A tyrosine on a surface loop, with several arginines nearby, marks the site on bacterial uracil-DNA glycosylase addressed here by a helical minibinder of 70 residues. All structures and binding outcomes below come from computation, with none measured.

Target sequence: MTPSAFVTALADVRLPSVFNPYSDCCAIHDRADAAKTRRKNLEVFLQGALSSKVETIWVARDLGYRGGRRTGVPLTDEVHLDGVGRLFGGIELKRATRGPVMAERTAAVVWRVLSRIHKPVVLWNVFPFHPHEPNDHLSNRCHTSAERLIALPLFETLIEMFQPRRLVAIGRDAQLALKDIKIPVTTVRHPSYGGQNEFIAGLYDLYGVNEQPAPELDLRDKAKVLPRSSPTRRAERTVPAG

Starting binder: DEEEINKVKIEEMKENLESMKNSDDVDEEDFIMFFEELINMLKSVEDEELLEQVEELLEEFLELYERVMQ

Predicted starting complex, target first:
């Protein structure tokens, strides 16, 4: 299957409480042609990866609303769209949204590692769409087993397209989803939830990069401060009695 | 199997919470996302033993959040 045919197959998926970045438009953030732009971004990304003969696919769980939902490229936020060009020899991706550029911390960490390993990879998600709560289109929901089954043939097609020598599972959810794949799988710690340095070290070891994680991330200072509107108030109000 | 998926998810959440307790790399988005995952699990888990584990995770999370706010 070609990248163009694959992106068309992605765009045809329709599920309740799932935003499909390749066919849907967010009334808040998207330009009118956002779905078309995201389809083109992914097509160009996949073509660049084929031309570069990439050997590895990095796989995480779901698209987040700050990253791949906006860009159409998994694990890639709007800040790092130009980084794709640098990895694949000057391909250009375009912004699909209006208003301020939005950053995603996971994408920043992923692209920091990609800039150091000097090897392009395919970036993917087990569920390549954004599952959300029915009444909160910007929330993040875990995809269900049924939703995963719908996405599995798409992932198998991606594997057939690239014939990778290895897969990298980012986190245990991705590892579980890959348990029956016959290609070697290496699992690394997901960069969220205080896992950033372990993620970086795991990938540097895998790719033979002999460098310590950079200590200059200002995000550590921000991690010590929580907003006044806390999860604690939300948890107490919304937790069902077990 | 939904219950096996939930069991693996709960184990990952336990590890993530422990990592958050021991790391300076945790930000506001991490706390918001972890809380959203707790609520999703409370809504979707039907097994009483797994639900009790999710409730214990919620208690530990709230203690961490309160400690960080001090």
């Amino acid at each position: 299957m070609t990248p163009s045919a694959f992106v068309t197959a992605l765009a045809d998926v329709r599920l309740p409480s799932v935003f499909n970045p390749y066919s849907d438009c967010c009334a808040i953030h998207d330009r009118a042609d956002a779905a078309k732009t995201r389809r083109k971004n992914l097509e160009v990304f996949l073509q660049g990866a084929l031309s570069s003969k990439v050997e590895t696919i990095w796989v995480a769980r779901d698209l987040g609303y700050r990253g791949g939902r906006r860009t159409g490229v998994p694990l890639t936020d709007e800040v790092h769209l130009d980084g794709v060009g640098r990895l694949f020899g000057g391909i250009e991706l375009k912004r699909a949204t209006r208003g301020p550029v939005m950053a995603e911390r996971t994408a920043a960490v992923v692209w920091r590692v990609l800039s150091r390993i000097h090897k392009p990879v395919v970036l993917w998600n087990v569920f390549p769409f954004h599952p959300h709560e029915p009444n909160d289109h910007l929330s993040n929901r875990c995809h269900t087993s049924a939703e995963r089954l719908i996405a599995l043939p798409l992932f198998e097609t991606l594997i057939e397209m690239f014939q990778p020598r290895r897969l990298v599972a980012i986190g245990r959810d991705a590892q579980l989803a890959l348990k029956d794949i016959k290609i070697p799988v290496t699992t690394v710690r997901h960069p969220s939830y205080g896992g950033q340095n372990e993620f970086i070290a795991g990938l540097y070891d895998l790719y033979g990069v002999n460098e310590q994680p950079a200590p200059e991330l200002d995000l550590r200072d921000k991690a010590k401060v929580l907003p006044r509107s806390s999860p604690t108030r939300r948890a107490e109000r919304t937790v069902p009695a077990g | 199997d939904e219950e096996e998926i939930n069991k693996v998810k709960i184990e990952e959440m336990k590890e993530n919470l422990e990592s958050m307790k021991n790391s300076d790399d945790v930000d506001e988005e991490d706390f918001i996302m972890f809380f959203e995952e707790l609520i999703n699990m409370l809504k979707s888990v039907e097994d009483e033993e797994l639900l009790e584990q999710v409730e214990e995770l919620l208690e530990e999370f709230l203690e961490l959040y309160e400690r960080v706010m001090q």

Each round alters the parent, meaning the best design so far. Changes always refer to the binder, and the residues they contact belong to the target.

## Round 1

The change p.Glu2Gln replaces a helix 1 glutamate that has no steady target contact. Following it, the binder is predicted to bind more tightly, and the variant becomes the parent. Gln2 hydrogen-bonds to Ser145, including its backbone, probably helped by an amide that can donate as well as accept. The pose shifts, bringing binder Glu4 against Leu176 and Val8 against Arg172.

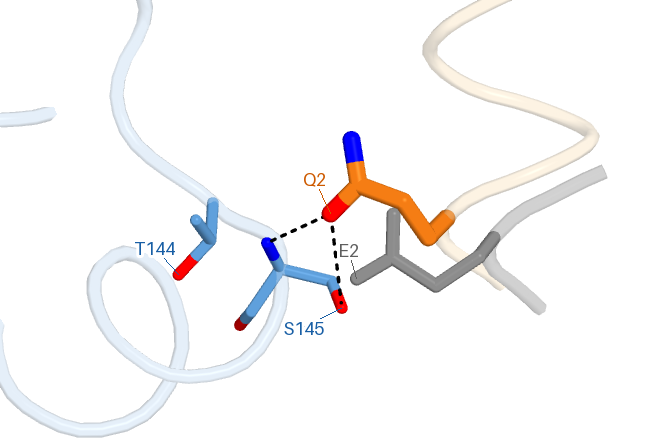
p.Glu2Gln near target Thr144 and Ser145, with the old side chain gray, the new one orange and target residues blue. These views use one predicted model apiece and draw its polar contacts as dashes; the discussion ignores those that don't recur across predictions.

## Round 2

In helix 2, p.Asp30Glu + p.Ile32Asp + p.Met33Asn alters two residues resting on Tyr193 and one, Ile32, that grazes Arg233. Asp30 also hydrogen-bonds to the Tyr193 backbone. The set appears highly unfavorable to predicted binding. No reliable pose emerges; losing two hydrophobic side chains may weaken both the fold and the cover over Tyr193.

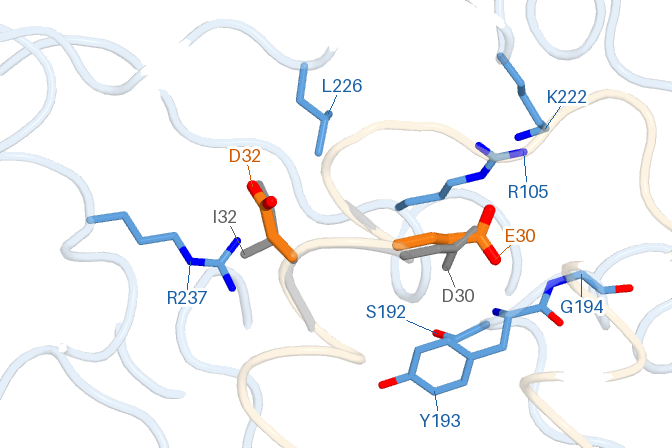
p.Ile32Asp and p.Asp30Glu laid onto the parent's pose, near target Arg105 and Tyr193.

## Round 3

Before p.Glu11Leu + p.Asp24Glu + p.Asn40Glu, Glu11 brushes Arg172, Asp24 brushes Arg220, and Asn40 lies against Arg141 and Cys142 while bonding to the Asn140 backbone. The variant shows essentially no change in computed affinity, and the parent stays. Leu11 packs against Arg172, and Glu40 keeps its predecessor's packing but approaches the like-charged Glu133. Gains and losses may cancel.

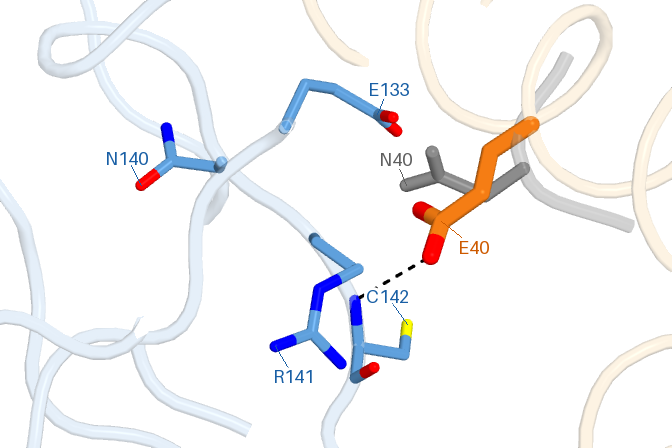
p.Asn40Glu beside target Glu133, Arg141 and Cys142.

## Round 4

The set p.Glu4Asp + p.Ile5Val + p.Glu15Gln affects salt bridges from Glu4 to Lys179 and Glu15 to Arg172, along with Ile5's packing against Ser145 and Arg148. It yields a binder predicted to grip less firmly. The pose is uncertain, but shortening two side chains and neutralizing a third could plausibly loosen helix 1.

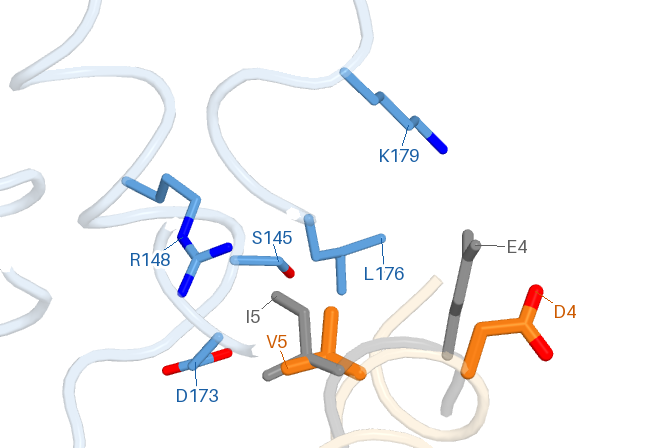
p.Ile5Val and p.Glu4Asp laid onto the parent's pose, near target Ser145, Leu176 and Lys179.

## Round 5

In p.Ile5Leu + p.Ile10Val, the first isoleucine contacts Ser145 and Arg148, while the second has no steady partner. The pair is a predicted improvement and is carried forward. Leu5 rests on Ser145, Val10 stays free of the target, and binder Gln2 gains packing against Thr144. Leucine's greater helix propensity may help, although neither change is tested alone.

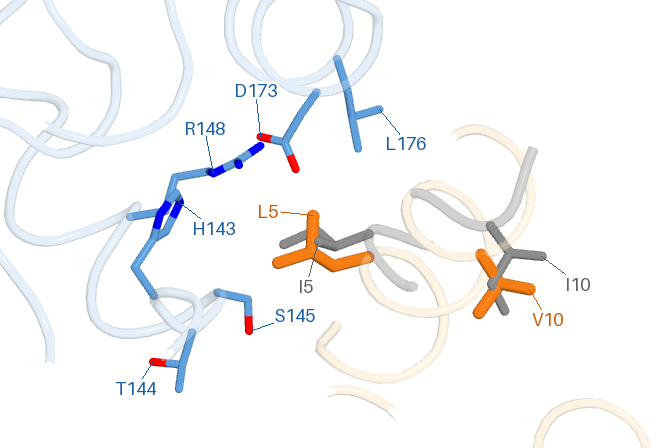
p.Ile5Leu and p.Ile10Val, with target Thr144, Ser145 and Arg148.

## Round 6

The change p.Asn40Ala removes the amide that packs against Arg141 and Cys142 and bonds to the Asn140 backbone. It renders the binder less potent in the prediction. Ala40 scarcely reaches the loop and the pose shifts, suggesting that a methyl group is too small here.

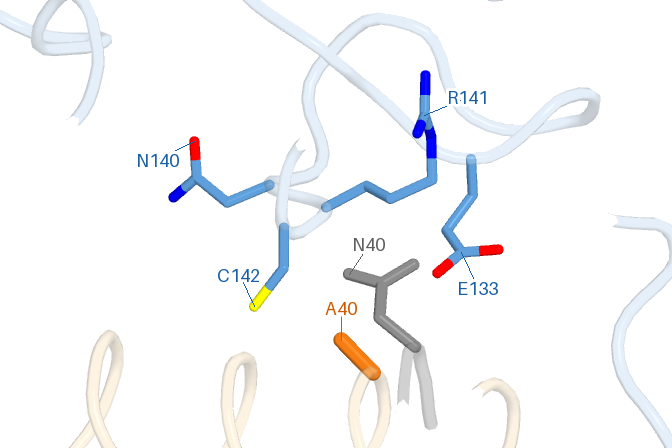
p.Asn40Ala beside target Asn140, Arg141 and Cys142.

## Round 7

The lysine replaced in p.Lys9Tyr bonds to the His143 backbone but sits near the positive Arg61. After this change the binder is expected to bind far more tightly, making it the new parent. Tyr9 keeps the backbone bond, adds another to His143, and packs against Arg61 and Cys142, while binder Glu12 gains a salt bridge with Arg61. Added packing and relief of repulsion probably contribute in this pose.

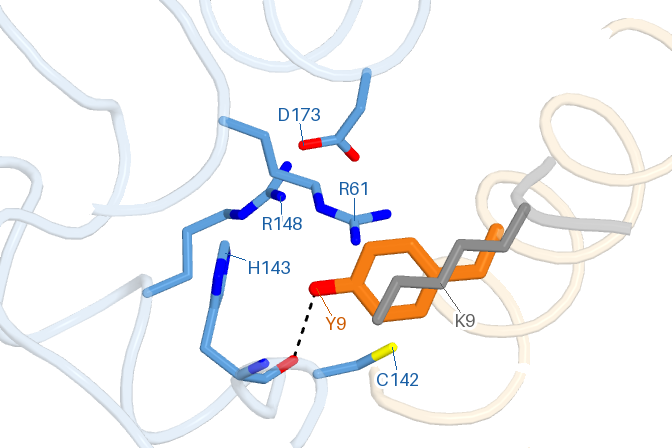
p.Lys9Tyr among target Arg61, Cys142 and His143.

## Round 8

The set p.Tyr9Leu + p.Asn40Asp + p.Val68Phe replaces that tyrosine, the asparagine lying on Arg141 and Cys142, and a helix 3 valine without steady contact. It seems unfavorable to modelled binding. Leu9 touches Asp173 but cannot make the tyrosine's hydrogen bonds, and Asp40 puts negative charge near Glu133. Either could contribute; Phe68 finds no partner.

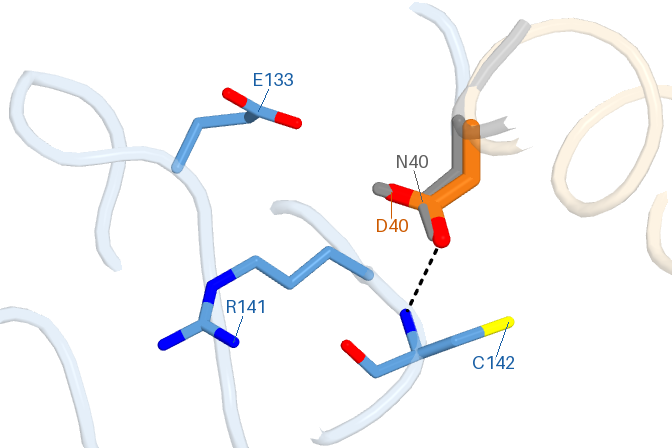
p.Asn40Asp beside target Glu133, Arg141 and Cys142.

## Round 9

With p.Tyr9Arg + p.Asp30Glu + p.Tyr65Lys, the binder exchanges its tyrosine at Arg61, Cys142 and His143, an aspartate engaging Arg105 and Tyr193, and a tyrosine with no steady contact. The result is a gain in predicted affinity, and all three changes are kept. In a shifted pose, Arg9 bonds to the His143 backbone and forms a salt bridge with Asp173, which may outweigh its proximity to Arg61 and Arg148. Glu30 retains Tyr193 but loses Arg105, and Lys65 makes no lasting contact. Credit cannot be divided from this round.

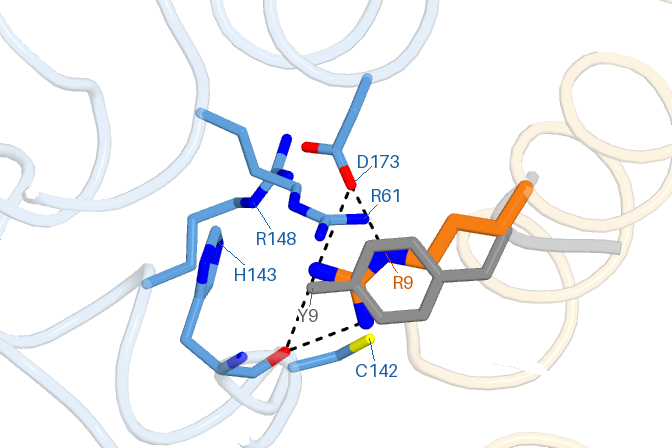
p.Tyr9Arg among target Arg61, His143, Arg148 and Asp173.

## Round 10

The set p.Glu12Tyr + p.Asp25Gly + p.Glu37Trp removes three acids: Glu12 contacts Gly171 and Arg172, Asp25 engages Arg105 and Gln196, and Glu37 links Arg61 and Tyr193. The resulting binder has a much weaker predicted grip. The pose moves, placing Tyr12 against target Tyr65 and Arg66 and leaving the other two without steady partners. This arginine-rich surface may not tolerate losing so much complementary charge.

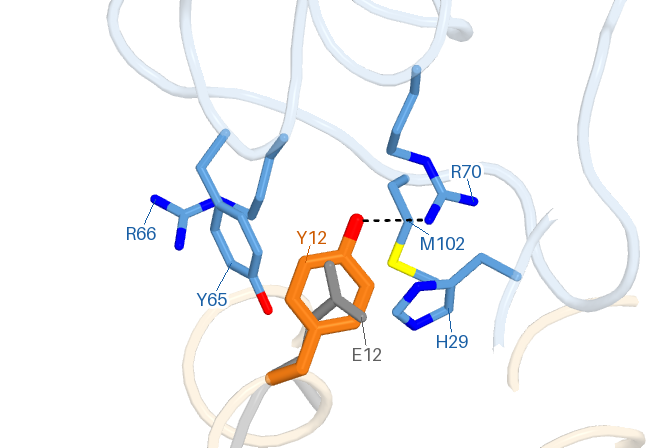
p.Glu12Tyr near target Tyr65 and Arg66, with the old binder laid onto the new pose.

## Round 11

The phenylalanine in p.Phe35Glu touched the target's C-terminal tail in the starting design but has no steady contact in the parent. The change is computed to be neutral and is not retained. Glu35 also lacks a partner, consistent with a position outside the interface.

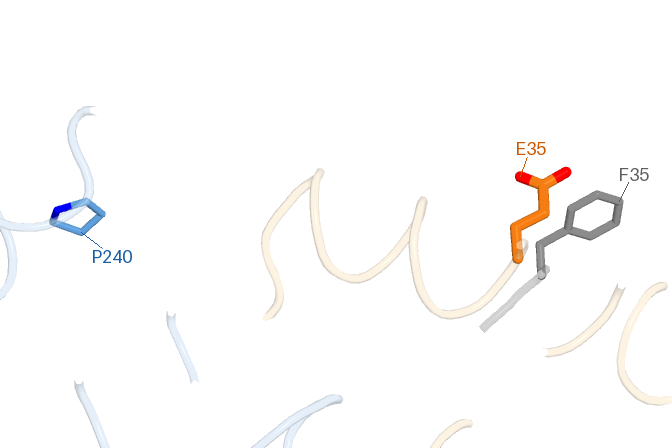
p.Phe35Glu with target Pro240.

## Round 12

The change p.Arg9Tyr restores tyrosine in place of the arginine holding Asp173 and the His143 backbone. It renders the binder far less potent, as modelled. The binder is displaced, and Tyr9 meets Ile28, Gly99 and Pro100. Because the variant differs from the round 7 design only by Glu30 and Lys65, the value of tyrosine appears to depend on that background; the contacts do not explain why.

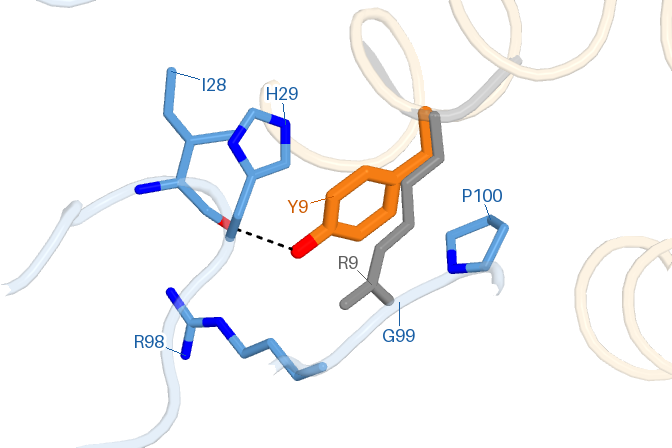
p.Arg9Tyr near target Ile28, Gly99 and Pro100, with the old binder laid onto the new pose.

## Round 13

The change p.Asp25Glu lengthens a loop residue that bonds to Arg105 and Gln196. The variant is predicted to bind about as tightly as the parent, which stays. Glu25 loses the hydrogen bonds and nears Glu216 but preserves the Arg105 salt bridge, suggesting that charge matters more than length.

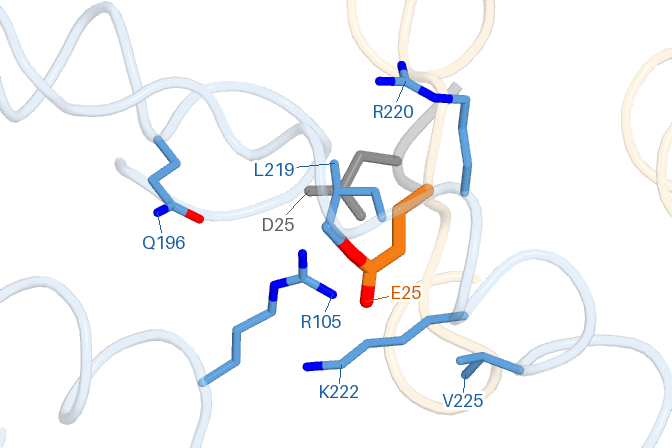
p.Asp25Glu near target Arg105 and Gln196.

## Round 14

In p.Asp1Trp + p.Gln2Leu + p.Glu29Arg, Gln2 is hydrogen-bonded to Ser145, while Asp1 and Glu29 only skim Ser145 and Arg66, respectively. The combination looks strongly unfavorable to predicted binding. The pose shifts, Trp1 finds no partner, Leu2 loses the hydrogen bonds, and Arg29 lies against the like-charged Arg66. Lost anchoring and repulsion are both plausible causes.

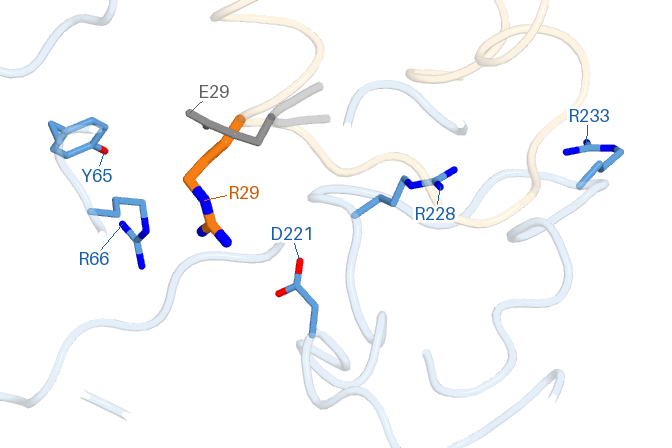
p.Glu29Arg near target Tyr65 and Arg66.

## Round 15

The change p.Glu28Gln neutralizes a helix 2 residue with no steady target contact. Computed affinity is essentially unchanged, and the parent is kept. Gln28 is equally unengaged, so this charge probably contributes little.

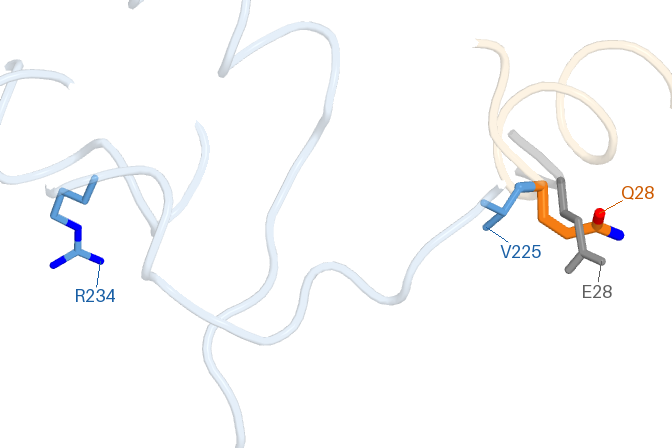
p.Glu28Gln with target Val225 and Arg234.

## Round 16

Alone, p.Glu37Trp replaces the glutamate that pairs with Arg61 and hydrogen-bonds to Tyr193. It yields a binder expected to grip about as firmly, and is not adopted. Trp37 packs against Cys142 and Tyr193, perhaps offsetting the lost polar bonds. This change alone therefore does not account for round 10.

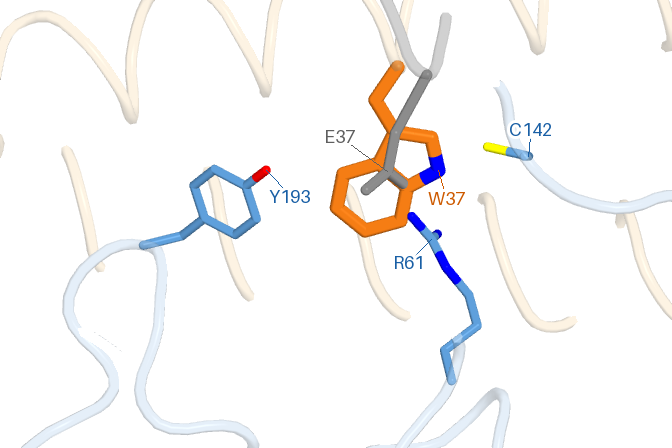
p.Glu37Trp among target Arg61, Cys142 and Tyr193.

## Round 17

The change p.Ser23Asp alters a loop serine in slight contact with Gly194. It is neutral for predicted binding, so the parent remains. Asp23 packs against Gly194 and hydrogen-bonds to Gln196, possibly gaining no more than it costs to shed water from a carboxylate.

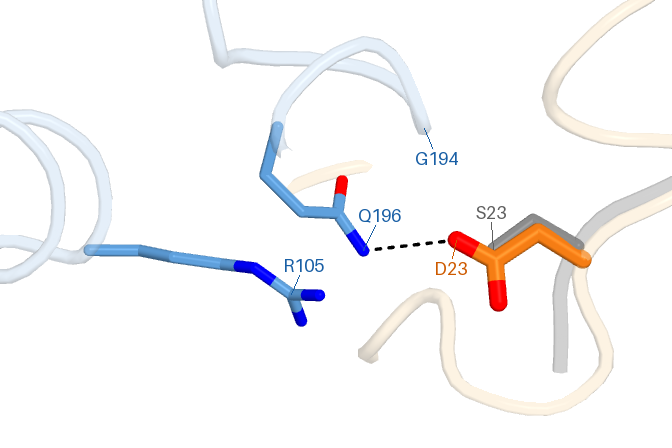
p.Ser23Asp near target Arg105, Gly194 and Gln196.

## Final design and target preferences

The best design is that of round 9, carrying p.Glu2Gln + p.Ile5Leu + p.Lys9Arg + p.Ile10Val + p.Asp30Glu + p.Tyr65Lys. Its modelled interface is confident, and it is predicted to bind far better than the start.

Final sequence: DQEELNKVRVEEMKENLESMKNSDDVDEEEFIMFFEELINMLKSVEDEELLEQVEELLEEFLELKERVMQ

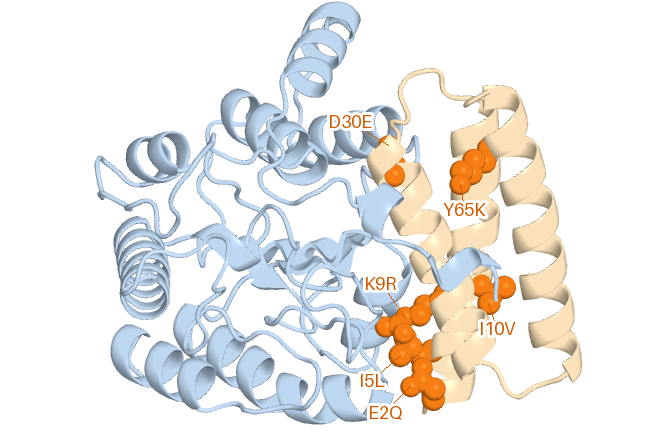
The final complex, with the target pale blue, the binder pale orange and side chains differing from the start as orange spheres.

The predictions favor a binder that surrounds target Tyr193, here using Asn16, Met20, Glu30, Met33, Phe34 and Glu37, and offers acids to the basic rim: Glu4 to Lys179, Glu15 to Arg172, and Asp25 and Asp27 to Arg105. Helix 1 is best served by a hydrogen-bonding glutamine at position 2 for Ser145 and nonpolar residues at 5 and 8 against Leu176. Position 9 favors a long side chain that bonds to the His143 backbone, with arginine also reaching Asp173 and tyrosine suiting only the earlier background. Position 40 needs enough bulk to meet Arg141 and Cys142, while 23, 28, 35 and 37 tolerate the single changes tried.

The predictions argue against alanine at 40 and, less certainly because the changes came in groups, against removing several interface acids at once, trimming helix 1 contacts, replacing helix 2 hydrophobes around position 33 with polar residues, or placing positive charge beside target Arg66.